# Reshaping a minibinder against a bacterial GrpB family protein

The binder covered a mixed surface on its target, a bacterial GrpB family protein. One part was a loop carrying tyrosine, glycine, isoleucine and arginine. Another was a set of helices where hydrophobic side chains lay among charged ones, and further loops and strands added basic and aromatic residues.

Target sequence: MSEEKQVRIIEVVPHNPRWKIGYEKEANKIYNIMQKEVIKIYHIGSTSIEGIYAKPIIDILVEVKDISNVDNYNEEMKSLGYIPKGEYGIRGRRFFLKGLYDRTHHVHIFEKGDSEIERHINFRDYMIEHKEEAKQYEELKKELALKFRYDIDSYCIGKDSFIKKIDEKAKIWAEEK

Starting minibinder, 76 residues: QPDPHAKESPDEHRERMSKMVERLIEIKRENGALPEAEARRRVRENFKLLSPAAFAFAVDFLTDGDAYDFYFPYSH

Co-folded model of the target and the binder:
Amino acid sequence: MSEEKQVRIIEVVPHNPRWKIGYEKEANKIYNIMQKEVIKIYHIGSTSIEGIYAKPIIDILVEVKDISNVDNYNEEMKSLGYIPKGEYGIRGRRFFLKGLYDRTHHVHIFEKGDSEIERHINFRDYMIEHKEEAKQYEELKKELALKFRYDIDSYCIGKDSFIKKIDEKAKIWAEEK
Amino acid sequence: QPDPHAKESPDEHRERMSKMVERLIEIKRENGALPEAEARRRVRENFKLLSPAAFAFAVDFLTDGDAYDFYFPYSH
């Protein structure tokens, strides 16, 4: 007898100006937990890019002094409803998620000097400044959300090559500024 | 715990994790979400020389630990 599992629903929605307010409130809660370690907190990911469709999941990047100290705050992060995931596929990261099938936030924590900090910021800033490519990304996400409404894995696979290309362009663009 | 891939470049790590995620997706599609004990067994069978962090990631993926932004670790 198999047990039925819940499945994430892929919804891509118009940009919501309240996402910035939601980011600021959550960033303040995280700062209050880790203030001794925090250098800066950033709004990243698609919800930080005005005017494009995104899944309504707020991505937060926390730049810290010493990544090894972040593990000391796992219980306090749990008290905010986060699930600590460790590196979860990116060396040197601490990843936290809030919600399971009702995902609301992702927190990505990196040590000062980690190139992942610039990768995320450059992607955001590049897409803000390059409206045609931002539109291409939006259209791709809408297409994938229709195709793979109940299949987060296929949705993510479908985005991967576009994201890699933008990461490369954004890095070069940022270095030329 | 030593990382058997400690000399990897960031790009090499990105590629290896991408390949691992693709294989994990195949296992999940064939079997559905797995109990932790079976997920551990499947990870040991399918992947050799994983660091403790990579092993934990792979097991969590197969037990329906959904961090969808990280099936390809360098996603946005």
């Amino acid at each position: 007898m198999s047990e039925e599992k819940q499945v994430r629903i892929i919804e891509v929605v118009p940009h919501n100006p309240r996402w910035k307010i939601g980011y600021e409130k959550e960033a303040n809660k995280i700062y209050n937990i880790m203030q001794k370690e925090v250098i800066k907190i950033y709004h990243i990911g698609s919800t930080s890019i005005e005017g494009i469709y995104a899944k309504p999941i707020i991505d937060i990047l926390v730049e810290v002094k010493d990544i090894s100290n972040v593990d000391n705050y796992n219980e306090e992060m749990k008290s905010l409803g986060y699930i600590p995931k460790g590196e979860y596929g990116i060396r040197g990261r601490r990843f936290f998620l809030k919600g399971l099938y009702d995902r609301t936030h992702h927190v990505h924590i990196f040590e000062k000097g980690d190139s992942e900090i610039e990768r995320h910021i450059n992607f955001r800033d590049y897409m803000i400044e390059h409206k045609e490519e931002a539109k291409q990304y939006e259209e791709l996400k809408k297409e994938l959300a229709l195709k793979f409404r109940y299949d987060i894995d296929s949705y993510c696979i479908g985005k991967d090559s576009f994201i890699k290309k933008i990461d490369e362009k954004a890095k070069i663009w940022a270095e030329e500024k | 715990q030593p990382d058997p891939h400690a000399k990897e470049s960031p790009d090499e790590h990105r590629e290896r994790m991408s390949k691992m995620v693709e294989r994990l997706i195949e296992i999940k599609r064939e079997n559905g979400a797995l109990p932790e004990a079976e997920a551990r067994r499947r990870v040991r069978e399918n992947f050799k020389l994983l660091s403790p962090a990579a092993f934990a990631f792979a097991v969590d993926f197969l037990t329906d630990g959904d961090a969808y932004d990280f099936y390809f670790p360098y996603s946005h």

All structures and outcomes described here were computed, and none was measured in an experiment.

In the starting design, binder helix 1 placed I25, K28 and R29 against the target stretch from D151 to I157. From binder helix 3, F57 and D60 met target Y88, while helix 4 and the tail reached target H106, C156, R119 and their neighbours. Each variant was made from, and compared with, the best design so far, called the incumbent. Replacements always refer to binder residues.

## 1. S75Y

S75Y gave a worse predicted binder. In the binder's tail, S75 had only grazed target R119, H120, K159 and I163, and tyrosine made no firmer contact. The pose shifted, and binder D3 lost its salt bridge to target R91. The larger ring may have disturbed the fit without finding a place of its own.

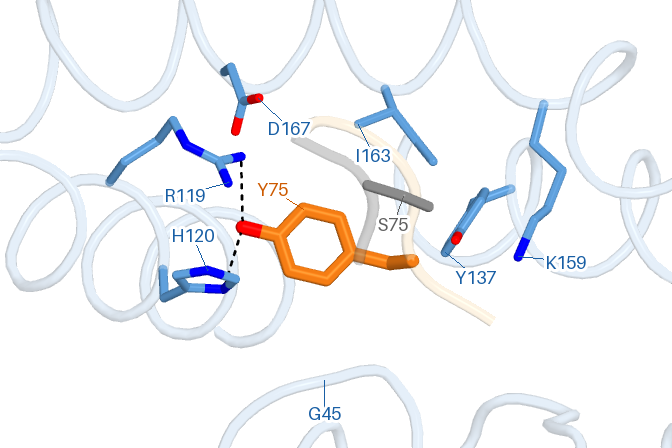
S75Y near target R119, H120, K159 and I163, with the old side chain gray, the new one orange and target residues blue. Only one of the repeated predictions is pictured each time, with dashes for its possible hydrogen bonds; the text goes by what most predictions agree on, which may be fewer bonds.

## 2. R29D+D60K

Per the model, binding after R29D+D60K moved far below that of the incumbent. Binder R29 had formed a salt bridge with target D151, and binder D60 another with target K85, each alongside a hydrogen bond. The variant could not be placed reliably. Both reversals probably set like charges face to face, although their separate costs remained unknown.

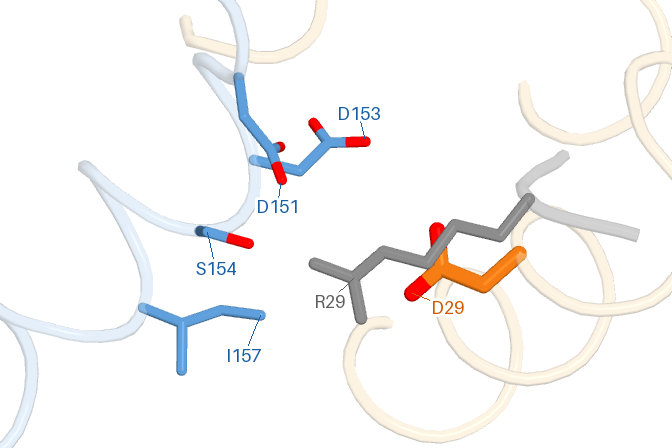
R29D with target D151, D153, S154 and I157.

## 3. Y68D

In silico, the Y68D variant's affinity improved greatly over the incumbent's. In binder helix 4, Y68 had rested against target I152 and C156. Aspartate kept those contacts and added salt bridges to target R8 and K55, suggesting that this basic patch rewarded a negative charge. The pose shifted, and the binder's tail gave up its hydrogen bonds to target R119. Y68D was carried forward.

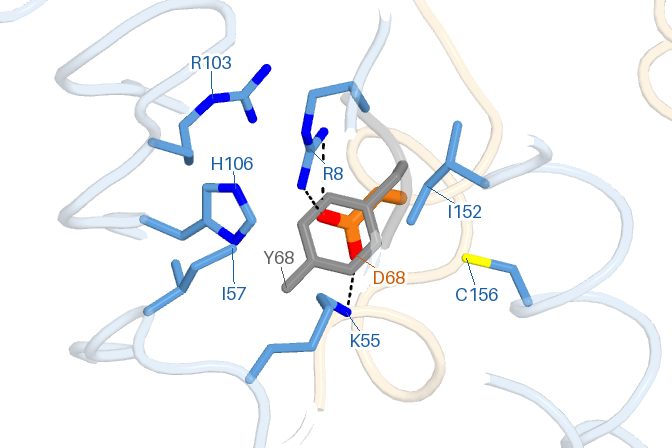
Y68D among target R8, K55, I152 and C156.

## 4. D66L+H76E

Model output for D66L+H76E indicated severely impaired binding. Binder loop residue D66 had paired with target R8, while the terminal H76 had made a backbone hydrogen bond to target K159. No dependable pose emerged for the variant. Removing an acid beside the basic patch was a plausible cause, but the added charge in the tail could also have contributed.

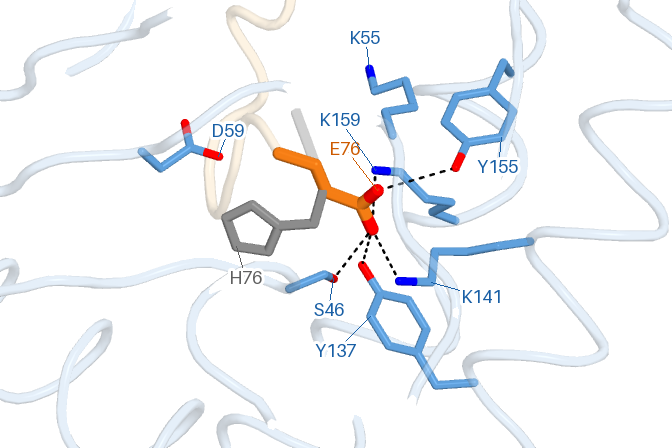
H76E with target K55, D59, Y137 and K159.

## 5. G65V+D68Q

There was reason to expect that G65V+D68Q made binding much weaker. Neutral glutamine lost the salt bridges from binder D68 to target R8 and K55 and, in a shifted pose, merely brushed target L100 and R103. Binder position 65 traded a glancing contact with target Y88 for one with target Y101. The lost charge probably mattered, though valine may also have strained a loop suited to glycine.

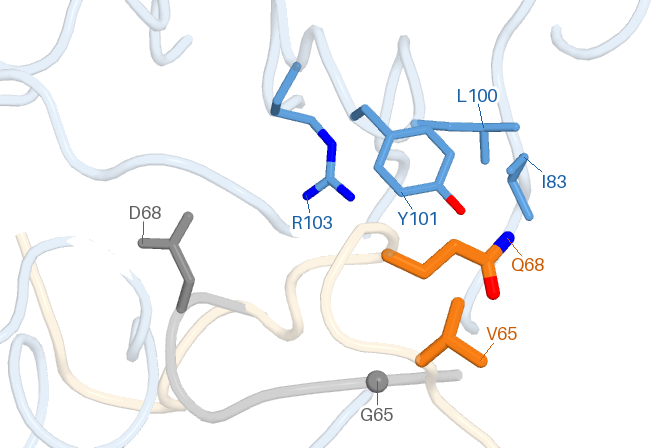
G65V+D68Q near target L100, Y101 and R103, with the old binder laid onto the new pose.

## 6. F72A

F72A brought no appreciable change in predicted binding. In the incumbent, F72 of binder helix 4 had leaned on target H108 and H120. Alanine scarcely reached them, while binder P73 settled against target H108. The ring appeared dispensable, but the incumbent stayed.

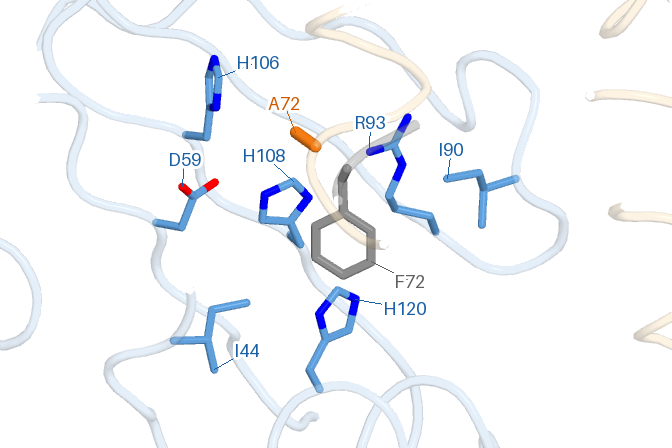
F72A facing target D59, H106, H108 and H120.

## 7. F61M+D69G

According to the model, F61M+D69G moved binding upward from the incumbent. In binder helix 3, methionine lost the backbone hydrogen bond that F61 had made to target Y88. In helix 4, glycine kept a backbone hydrogen bond to target R93 but shed the aspartate's packing against target Y88 and F95 and its salt bridge to target R103.

Binder D66 picked up bonds to both target Y88 and R103, so the gain may have come from neighbours settling into better positions. Neither replacement was tested alone, and both entered the incumbent.

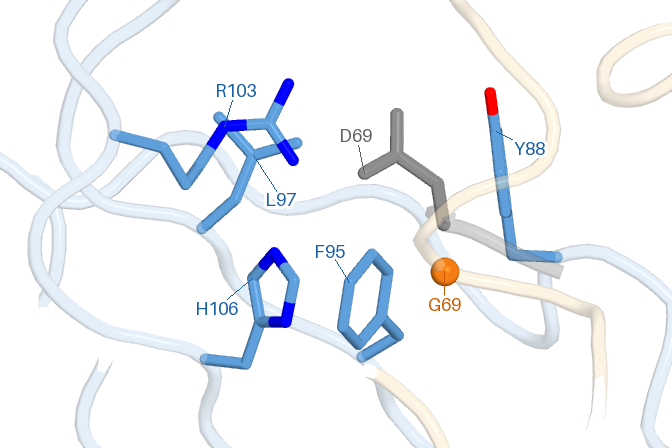
D69G beside target Y88, F95, R103 and H106.

## 8. F57V+H76L

The computed affinity of F57V+H76L declined relative to the incumbent's. Binder F57 had covered target Y88 and G89, whereas the smaller valine reached only Y88. At the binder's end, leucine exchanged packing against target G45 and Y137 for target F123. Binder Y71 also came away from target C156 and I157. Thinner hydrophobic packing could explain the decline, with either replacement responsible.

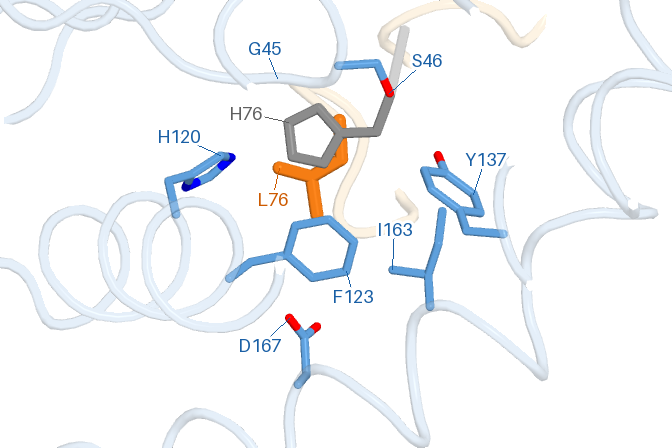
H76L among target G45, F123, Y137 and I163.

## 9. K28M+S75Y

For K28M+S75Y, the model reported greatly impaired binding. K28 in binder helix 1 had formed a salt bridge with target D153, which methionine could not supply, and binder S75 had lain loosely by target K55 and K159. The variant yielded no trustworthy pose. Since S75Y had already hurt on its own, the lost bridge could not take all the blame.

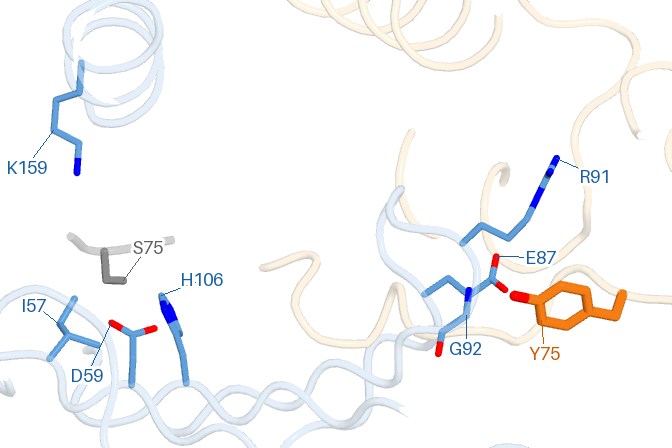
S75Y near target I57, D59, H106 and K159, with the variant laid onto the earlier design's pose.

## 10. P73G

P73G was expected to make binding neither stronger nor weaker. In binder helix 4, P73 had only skimmed target H120 and I163, and glycine gained a backbone hydrogen bond to target R119. The cost of ordering a more flexible backbone may have offset that bond. The incumbent was retained.

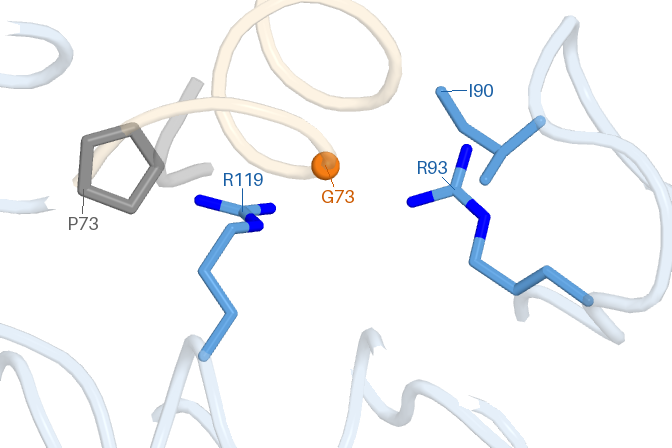
P73G near target I90, R93 and R119, with the old binder laid onto the new pose.

## 11. F57W+Y74H

F57W+Y74H produced a worse binder in the prediction. Tryptophan kept the contacts of binder F57 with target Y88 and G89, but binder D60 stopped packing against that tyrosine. In the tail, histidine left target I90, hydrogen-bonded to target R119 and lay against target H120, F123 and I163. Binder H76 lost its backbone bond to target Y137. With gains and losses mixed, the contacts did not clearly explain the decline.

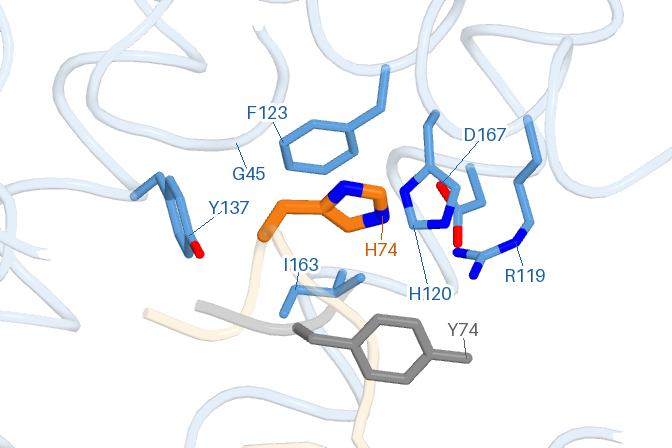
Y74H by target R119, H120, F123 and I163, with the old binder laid onto the new pose.

## 12. F72Y+S75E

Modelled binding after F72Y+S75E moved neither up nor down. The ring at binder position 72 switched from target I163 to target H108. Glutamate, replacing a loosely engaged serine, lay against target C156 and made a backbone hydrogen bond to target K159, but formed no salt bridge. These contacts brought no evident advantage, and the incumbent stood.

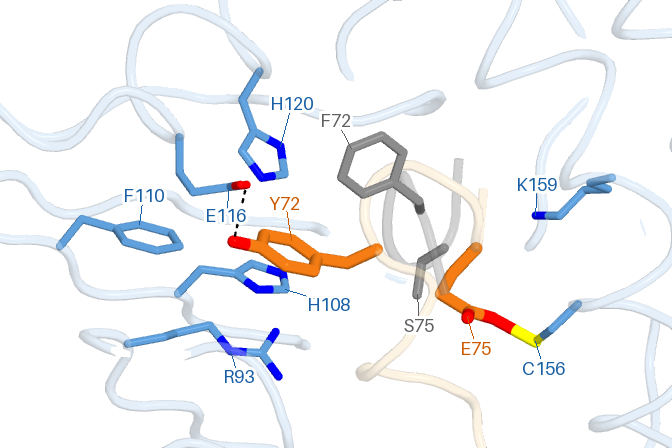
F72Y+S75E with target H108, H120, C156 and K159.

## 13. F72A+P73G

In silico, the affinity of F72A+P73G improved over the incumbent's. Alanine gave up the ring's packing against target I163, while glycine made backbone hydrogen bonds to target R119 and H120. Farther away, binder R14 switched its salt bridge from target E116 to D160, and binder K28 lost its bridge to target D153.

Each replacement had been neutral alone, although F72A was tested on an earlier incumbent. Removing bulk and rigidity together perhaps let the end of helix 4 approach the target more closely. The pair was carried forward.

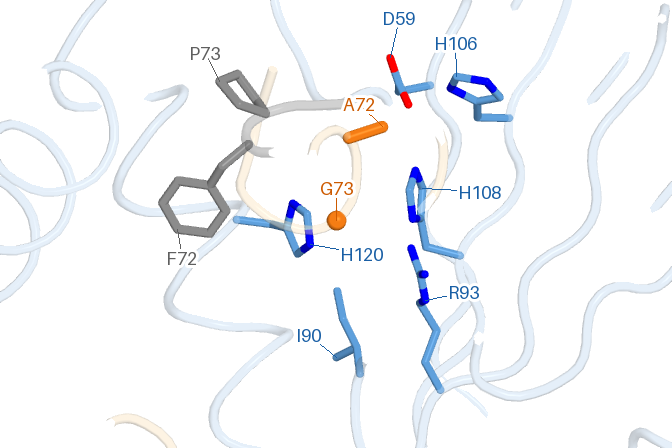
F72A+P73G near target H106, H108 and H120, with the old binder laid onto the new pose.

## 14. F57S+Y71S

Model output for F57S+Y71S pointed to impaired binding. Binder S57 still touched target Y88 and hydrogen-bonded to its backbone, but no longer reached target G89. Binder Y71 had lain across target C156, I157 and D160, whereas S71 bonded to the backbone of target G89. The new hydrogen bonds apparently did not repay the loss of two aromatic surfaces.

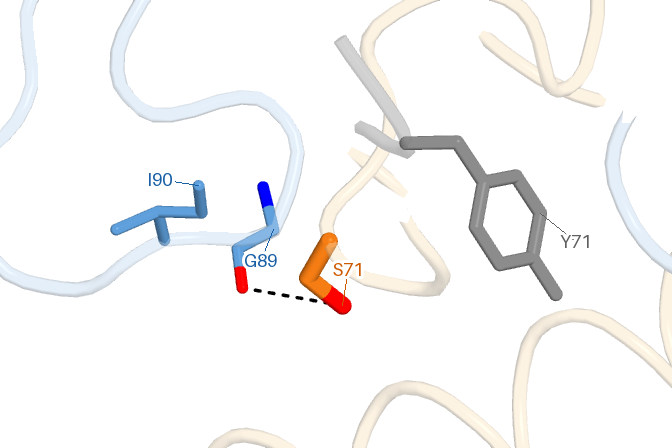
Y71S beside target G89 and I90, with the old binder laid onto the new pose.

## 15. F70Y

There was reason to expect that F70Y left binding about as strong as before. Either ring in binder helix 4 rested on target G89 and I90, and the added hydroxyl found no hydrogen-bonding partner on the target. Binder H76 gained a contact with target D59, but the incumbent remained.

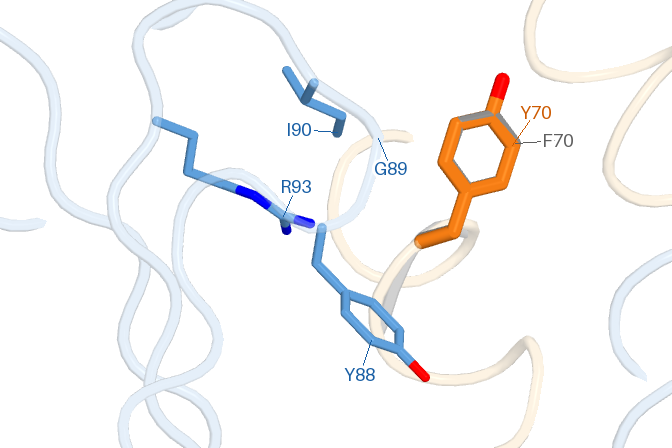
F70Y against target Y88, G89, I90 and R93.

## 16. F57N+Y74P

F57N+Y74P made a worse predicted binder. Asparagine at binder position 57 touched target Y88 but not G89. In the tail, proline met target H120 in place of the tyrosine's contacts with target I90 and R119. Both replacements reduced coverage of the same target loop, a plausible cause of the decline, and proline may also have constrained the tail.

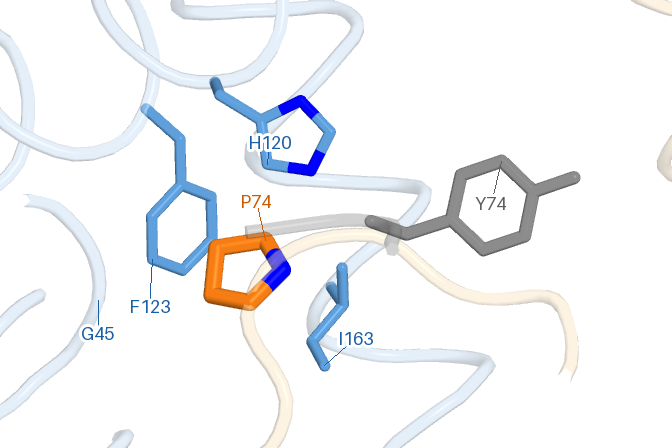
Y74P near target H120, F123 and I163, with the old binder laid onto the new pose.

## The resulting design and what the target wants

The best design was variant 13, which carried F61M+Y68D+D69G+F72A+P73G. It was predicted to bind far better than the start, with a confidently modelled interface.

Final sequence: QPDPHAKESPDEHRERMSKMVERLIEIKRENGALPEAEARRRVRENFKLLSPAAFAFAVDMLTDGDADGFYAGYSH

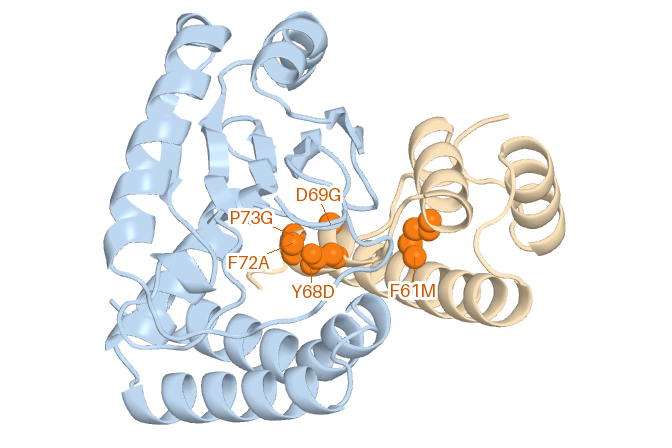
The final complex, with the target pale blue, the binder pale orange and side chains that differ from the start as orange spheres.

The predictions most clearly favored an acid at binder position 68, where aspartate finally paired with target R8, K55 and R103. Binder D66 shared that basic patch, while binder R29 and D60 complemented target D151 and K85. Support for those three positions came only from paired replacements.

The favored designs also kept aromatic rings, with binder F57, F70 and Y74 along the target loop from Y88 to I90, and binder Y71 on target C156 and I157. Tyrosine served equally well at position 70. Every variant that replaced F57 fared worse, even with tryptophan, though each carried a second change.

Elsewhere the predictions favored small residues: alanine and glycine together at binder positions 72 and 73, and glycine at 69 alongside methionine at 61. They argued against tyrosine at 75, against reversing or removing the matched charges, and against trading the rings at 57, 71 and 74 for smaller side chains.